An antibody Fv at a phenylalanine-rich, lysine-edged surface of a DUF2993 domain protein

The target is a DUF2993 domain-containing protein from the PVC group of bacteria, and the site in question sets two chemical demands side by side. Phenylalanines and prolines offer a greasy surface that rewards close packing. Around them lie lysines and acidic residues, whose charges must be matched or left alone. A binder has to satisfy both at once. The one studied here is an antibody Fv, a VH paired with a VL. All structures and binding effects described are computed, and none has been measured.

Target sequence: MTLSDVEIMAAATRAFEANKANIPAEARGKVKNLTLAFRPDTVVITGTLSMGFIPMPFEAHCEPSVRPDGETLALRIAKVKAAFFTGDGSSILSALMNQLQAVPEVAAENDTLLVRLPQLLARRGVAVEGRLSDVRVEPGALHVAIN

Starting design, VH and VL: VH: EVQLQQSGPELVQPGASVKISCKTSGYIPTNSAMHWVKQSHGKSLEWIGGILTNSGVTSYKQSFKDKATLTVDKSSSTAYMELNSLTSEDSAVYYCATTYFEYWGQGTLVTVSA VL: DILLTQSPAILSVSPGERVSFSCRASQSVKKELHWFQQRINGSPRLLIEYVSDSMSGIPSRFSGSGSGTDFTLTINSVESEDIADYYCQQTYEAPATFGSGTKLEIK

Here is the predicted structure of the unmutated complex.
Amino acid sequence: MTLSDVEIMAAATRAFEANKANIPAEARGKVKNLTLAFRPDTVVITGTLSMGFIPMPFEAHCEPSVRPDGETLALRIAKVKAAFFTGDGSSILSALMNQLQAVPEVAAENDTLLVRLPQLLARRGVAVEGRLSDVRVEPGALHVAIN
Amino acid sequence: EVQLQQSGPELVQPGASVKISCKTSGYIPTNSAMHWVKQSHGKSLEWIGGILTNSGVTSYKQSFKDKATLTVDKSSSTAYMELNSLTSEDSAVYYCATTYFEYWGQGTLVTVSA
Amino acid sequence: DILLTQSPAILSVSPGERVSFSCRASQSVKKELHWFQQRINGSPRLLIEYVSDSMSGIPSRFSGSGSGTDFTLTINSVESEDIADYYCQQTYEAPATFGSGTKLEIK
Repeated sequence: MTLSDVEIMAAATRAFEANKANIPAEARGKVKNLTLAFRPDTVVITGTLSMGFIPMPFEAHCEPSVRPDGETLALRIAKVKAAFFTGDGSSILSALMNQLQAVPEVAAENDTLLVRLPQLLARRGVAVEGRLSDVRVEPGALHVAIN
Repeated sequence: EVQLQQSGPELVQPGASVKISCKTSGYIPTNSAMHWVKQSHGKSLEWIGGILTNSGVTSYKQSFKDKATLTVDKSSSTAYMELNSLTSEDSAVYYCATTYFEYWGQGTLVTVSA
Repeated sequence: DILLTQSPAILSVSPGERVSFSCRASQSVKKELHWFQQRINGSPRLLIEYVSDSMSGIPSRFSGSGSGTDFTLTINSVESEDIADYYCQQTYEAPATFGSGTKLEIK
């Protein structure tokens, strides 16, 4: 199965909009303008974090893998880059994790986003038949092997 | 490919102002910034400040707050730095650089004559 | 401001030798430490970001290591094209700062 970054952004945007009202008010809106890009072996989440009055651009570079359960895409955030120099990116990581967990198909475990990919794709009417066995990232595309 | 093209060298008198341009071509992420860096002859690199290309919000090193003014024109993908009240200590090469310092302009030599 | 001290100021080595550049920060910058190359009359070029992450197109002979306050850039086998000034940079705390630089010369 091959998924483009455009297709995944469309699904994620729809899921986020459907669930944004469930985000606690104090956490809502801190991370904005989220986009995805697929680079060699890397999923890149870009966005803007509100740090007081200053919107700060950031990138979170994620290493993808499939969990043994055959239904979870794990995105381990290996690196966080920020445009203006406000520490080691832990605040960005925390804000990103808190906001993305508003999506029912997404959970967080330490520095890792756990995405129940078959359930997320079902929102777009895409049925996944079988188990996720592997993942590979190329520019513009995510390749997911199904057994 | 991303390329940053700076305006040409400036020879100016003390007390004058100069405005350096930095035009970006190629793909630019929506969430981006432009940094400006000074390099005096035989010396290291010194960060002057940065500007968010969408909002125009700026951040300056304290020593440059009264010396430099950063602006951006989104319609032309051009960032600007104006240096005022020039002295010989301002003679340097000035660089623009992208959000994470991944691409740099070719540098603009500013020479303040005696 | 975080001071980055590079040593030595000049490294003079023969082709094929292994060389190491030292960068010491006045306080911990965690892993927010980056390395730049600047050839004569050239612009700075980002070689390695976040201590050890090589940029695309950088020869594999370049590597970085360290954390906290002590950082090292290594060229495994120096080539003539590596003649340049090398700078470390921290982006942990504003203002971003650069080290004083180390000049690499070939004997």

Residues are numbered sequentially along each chain. In the starting model, VH covers the target's hydrophobic patch: L52 packs on P55, P57 and F84, H35 on F84 and F85, and Y100 on E59, K81 and A82. VL handles much of the charge, with E49 and D53 facing the lysines K79 and K81, and K30 paired with D88. Each variant below is compared with the running best, which at first is this starting design.

The first variant joins VH V57T, in CDR-H2, to VL E49Y, in the framework beside CDR-L2. Engineered into the running best, the pair is predicted to loosen binding greatly, and the starting design stays. V57 has only a marginal contact with the target's I54, while E49 forms salt bridges with K79 and K81. The variant's own pose is too uncertain to read. Tyrosine carries no negative charge to offer the lysines, which may explain much of the loss, though the swaps are not separated.

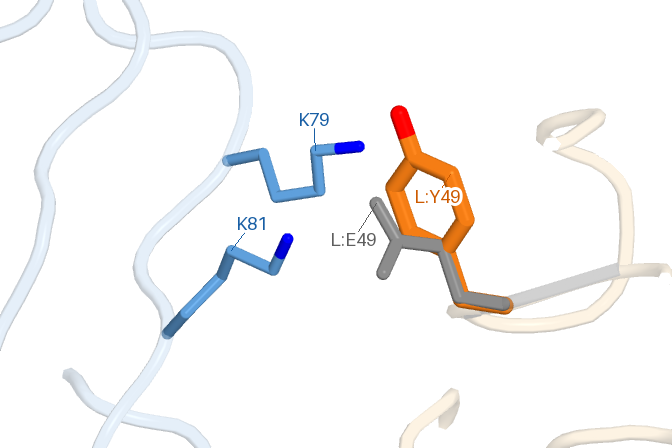
Close-up of VL E49Y laid onto the earlier design's pose, with the old side chain gray, the new one orange and the target's K79 and K81 blue. Dashes in these pictures mark polar contacts in a single prediction; the description keeps to bonds found in a majority of the models.

The next variant combines VH T99G in CDR-H3 with VL D53G in CDR-L2. Under it, interaction with the target is predicted to be strongly disfavoured, so the running best is unchanged. T99 packs on the target's A83, and D53 forms a salt bridge with K79. No reliable placement emerges for either glycine. Glycine has no side chain with which to replace these contacts, a likely reason for the drop, but the two losses cannot be weighed separately.

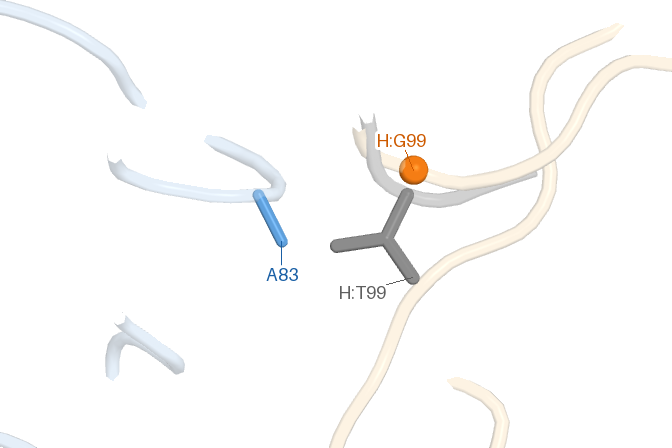
Close-up of VH T99G, with the target's A83.

With VL Y50F, a single swap in CDR-L2, the predicted affinity stays about where it was, and the swap is not carried forward. Y50 packs on the target's K79 and K81, and F50 does the same. The two side chains differ only by a hydroxyl, which seems to contribute little here.

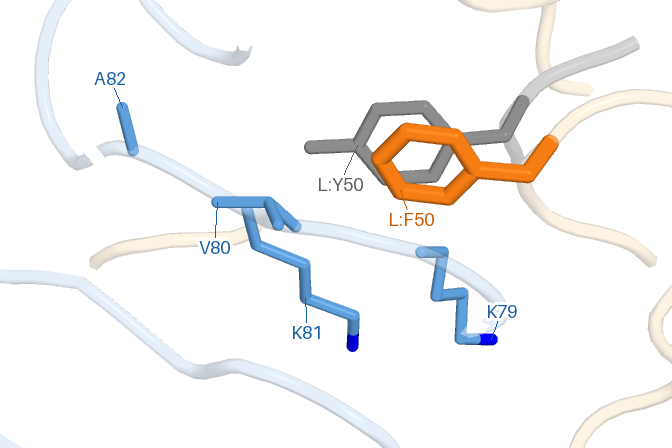
Close-up of VL Y50F, with the target's K79, V80, K81 and A82.

VH Y100H in CDR-H3, together with VL K30R in CDR-L1, is predicted to impair binding, and by a large margin. The running best stands. Y100 packs on the target's E59, K81 and A82, while K30 both packs on D88 and forms a salt bridge with it. The model does not settle on a trustworthy position for the new residues. Arginine keeps the positive charge, so the loss of tyrosine's larger ring is the more natural suspect, but the pairing leaves this unproven.

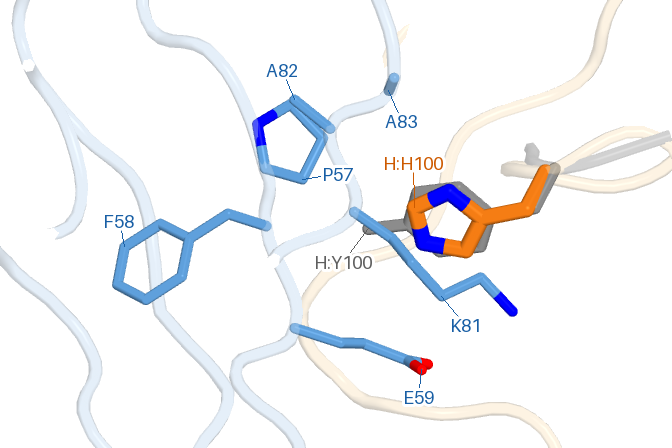
Close-up of VH Y100H, with the target's P57, F58, E59, K81, A82 and A83.

VL E32H in CDR-L1 and VL D53R in CDR-L2 are evaluated together for their effect on binding, and the computed call is strongly unfavorable. Neither is kept. E32 packs on the target's D88, and D53 forms a salt bridge with K79. The new contacts cannot be read with confidence. Arginine at 53 would set a positive charge against the lysine, a plausible source of the loss, while the share due to histidine remains open.

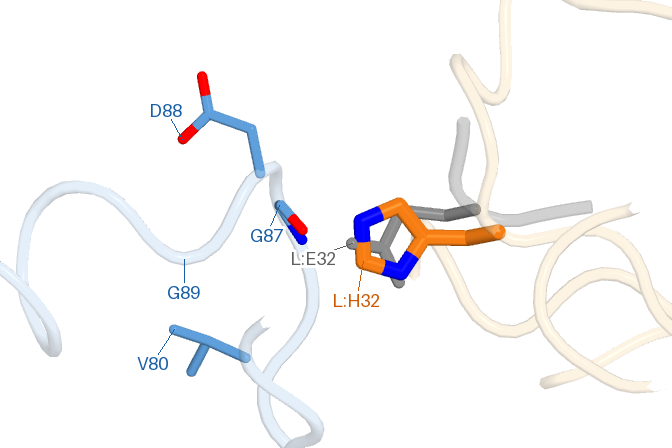
Close-up of VL E32H, with the target's V80, G87, D88 and G89.

Engineered into the running best, VL A94V in CDR-L3 is predicted to preserve binding at about the same level, and the starting design remains the reference. A94 packs on the target's F85 and shares a backbone-to-backbone hydrogen bond with it. V94 still packs on F85, but the hydrogen bond is absent from the model. Valine is also small and nonpolar, so the retained packing may be enough to hold the balance.

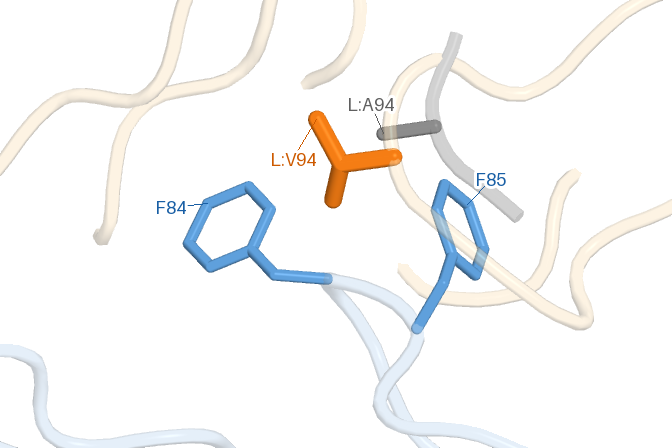
Close-up of VL A94V, with the target's F84 and F85.

Another variant pairs VH Y100D with VL Y92S, both in third CDR loops. Under it, interaction with the target is predicted to be heavily disfavoured, and the running best is retained. Y100 has the packing already described, and Y92 packs on the target's G87 and D88 while its backbone hydrogen-bonds to that of G87. The variant's pose is not dependable. Both swaps remove an aromatic ring that packs on the target, which probably matters, though in what proportion is unknown.

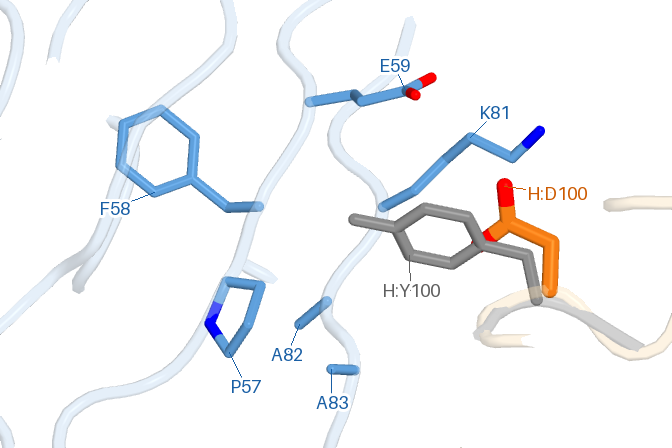
Close-up of VH Y100D laid onto the earlier design's pose, with the target's P57, F58, E59, K81, A82 and A83.

With VH N31K in CDR-H1 and VL Y92E in CDR-L3, the predicted affinity falls sharply, and both are set aside. The N31 side chain hydrogen-bonds to the backbone of the target's G47 and packs on G47 and P57, while Y92 sits against G87 and D88. Where the replacements settle is unclear. Glutamate would bring a negative charge close to D88, a likely penalty, but lysine at 31 may be costly too.

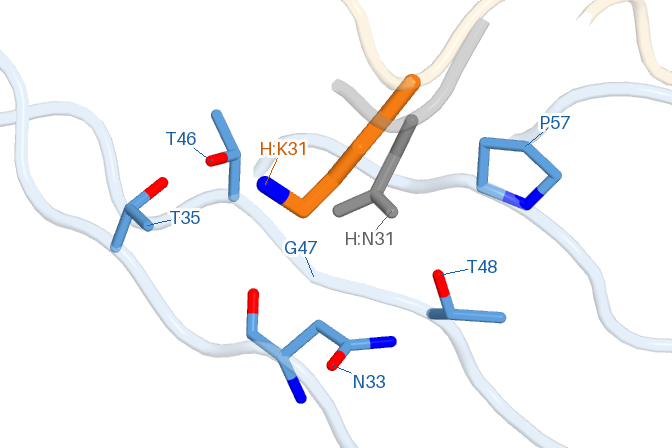
Close-up of VH N31K, with the target's N33, T35, T46, G47, T48 and P57.

VL K30N, alone in CDR-L1, is predicted to impair binding, and the loss is a plain one. The starting design continues. K30's packing and salt bridge with the target's D88 give way to a hydrogen bond from N30 to the same residue. VH A33 gains packing on F84, without making up the difference. An uncharged asparagine likely answers an acidic partner less well than lysine does.

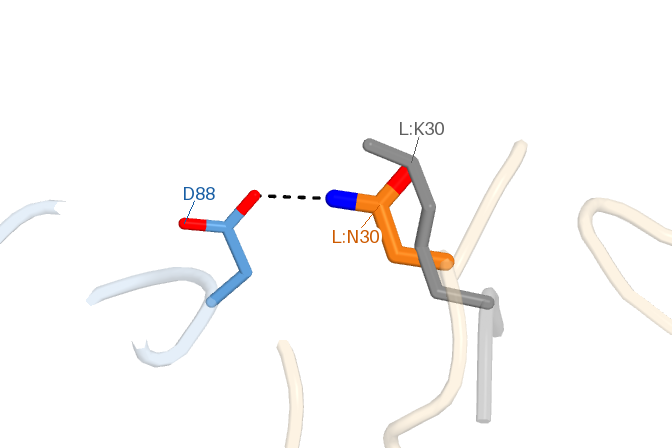
Close-up of VL K30N, with the target's D88.

VL E32H returns, now with VL A94G in CDR-L3. The pair is evaluated for its effect on binding, and the computed call is favorable. Both swaps are carried forward into a new running best. H32 packs on the target's D88, as E32 did, while G94 has only a faint contact with F85. Elsewhere, VH N31 gains a hydrogen bond to T46, H35 one to the backbone of A83, and Y100 one to the backbone of E59. Removing a negative charge beside D88 may help, but the credit cannot be divided between the two swaps.

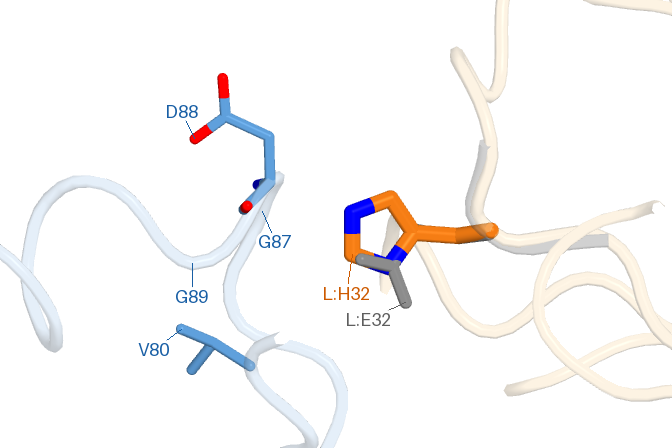
Close-up of VL E32H, with the target's V80, G87, D88 and G89.

Engineered into this running best, VH V57W in CDR-H2 is predicted to tighten binding further, and it is carried forward. V57 packs on the target's P55, whereas W57 packs on I54 and F84. The gain comes despite the loss of N31's hydrogen bond to T46 and of Y100's contacts with F58. Tryptophan's broad aromatic surface probably suits these hydrophobic neighbors.

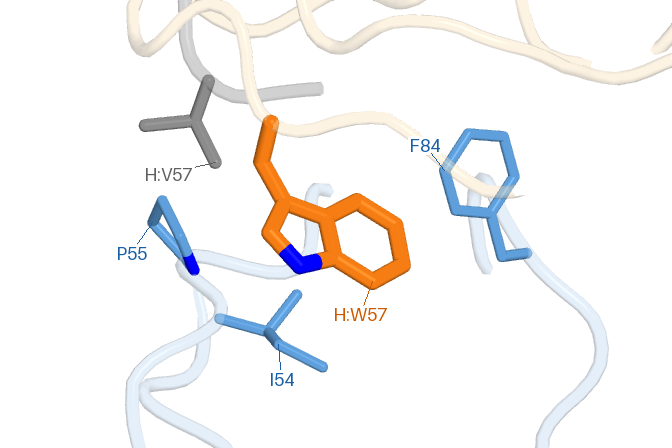
Close-up of VH V57W, with the target's I54, P55 and F84.

Under the VL A96P variant, in CDR-L3, interaction with the target is predicted to be disfavoured, and the running best keeps its alanine. Both A96 and P96 pack on the target's F85, so the contacts do not explain the result. Proline's stiffer backbone may disturb the loop.

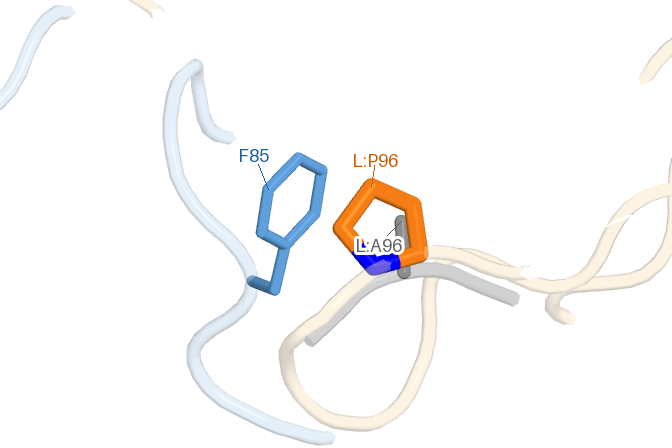
Close-up of VL A96P, with the target's F85.

With VL G94L, in the same loop, the predicted affinity falls, and glycine stays. L94 gains packing on the target's F84, but VH loses H35's hydrogen bond to the backbone of A83, W47's packing on F85 and S59's packing on F84. Leucine's bulk may crowd the neighboring contacts.

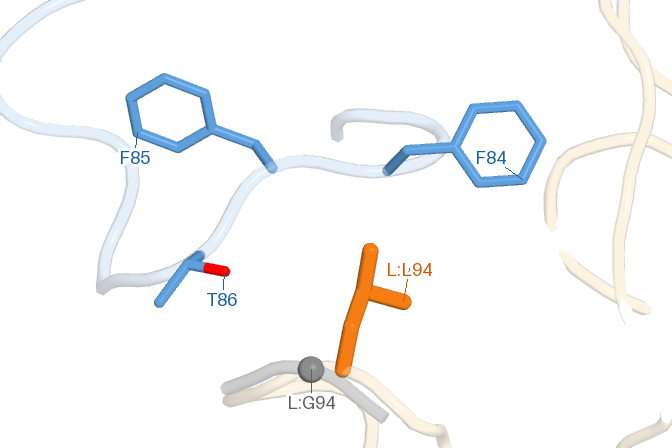
Close-up of VL G94L, with the target's F84, F85 and T86.

VL Y50T, in CDR-L2, is predicted to improve binding, and it is carried forward. Y50 packs on the target's K79 and K81, while T50 keeps only K79. VH A33, W47 and S59 lose packing on the phenylalanines, yet T30 now packs on N33, N31 hydrogen-bonds to T46, and Y100 hydrogen-bonds to the backbone of F58. Since phenylalanine at 50 was neutral in the starting design, smaller size, rather than the missing ring hydroxyl, may be what lets the interface resettle.

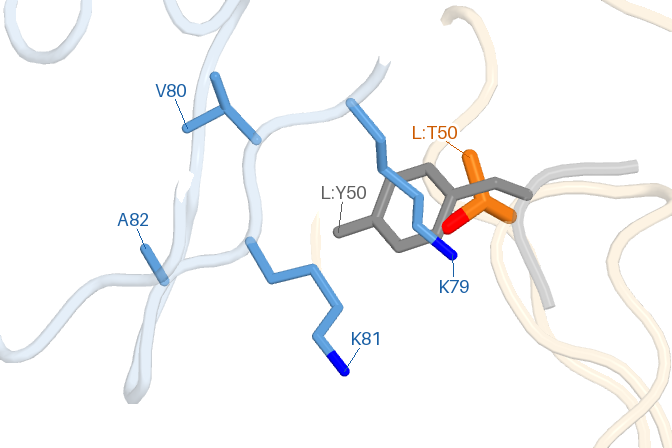
Close-up of VL Y50T, with the target's K79, V80, K81 and A82.

This last variant is the overall best. It carries VH V57W with VL E32H, Y50T and A94G, and is predicted to bind far more strongly than the starting design.

Final design, VH and VL: VH: EVQLQQSGPELVQPGASVKISCKTSGYIPTNSAMHWVKQSHGKSLEWIGGILTNSGWTSYKQSFKDKATLTVDKSSSTAYMELNSLTSEDSAVYYCATTYFEYWGQGTLVTVSA VL: DILLTQSPAILSVSPGERVSFSCRASQSVKKHLHWFQQRINGSPRLLIETVSDSMSGIPSRFSGSGSGTDFTLTINSVESEDIADYYCQQTYEGPATFGSGTKLEIK

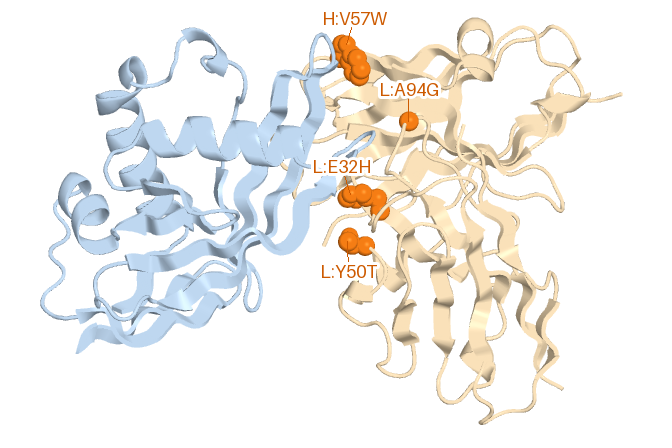
The whole final complex, with the target pale blue, the binder pale orange and the side chains that differ from the start shown as orange spheres.

What this target wants from a binder, as far as the predictions go, is a VH that fills the hydrophobic patch and a VL that respects the charges. At VH 57 they favor a large aromatic side chain over I54, P55 and F84. At VH 100 they favor tyrosine, which in the final model packs on F58, E59, K81 and A82; histidine and aspartate both appear in much weaker variants, though always beside a second swap. N31 and T99 of VH also look worth keeping, with the same caution.

On VL, acidic side chains at 49 and 53 suit K79 and K81, and every variant that removes either one is predicted to be much weaker, again always in company. Position 50 tolerates an aromatic ring but does better with a small threonine. Near D88, added negative charge is probably best avoided, though the one variant that tests it also changes VH. Histidine at 32 belongs to the best design, and lysine at 30 outperforms asparagine in the starting design, although its contact with D88 is no longer seen in the final model. Tyrosine at 92 is the safer choice. In CDR-L3, position 94 is best kept small, since leucine costs affinity in the prediction, and proline at 96 is best avoided.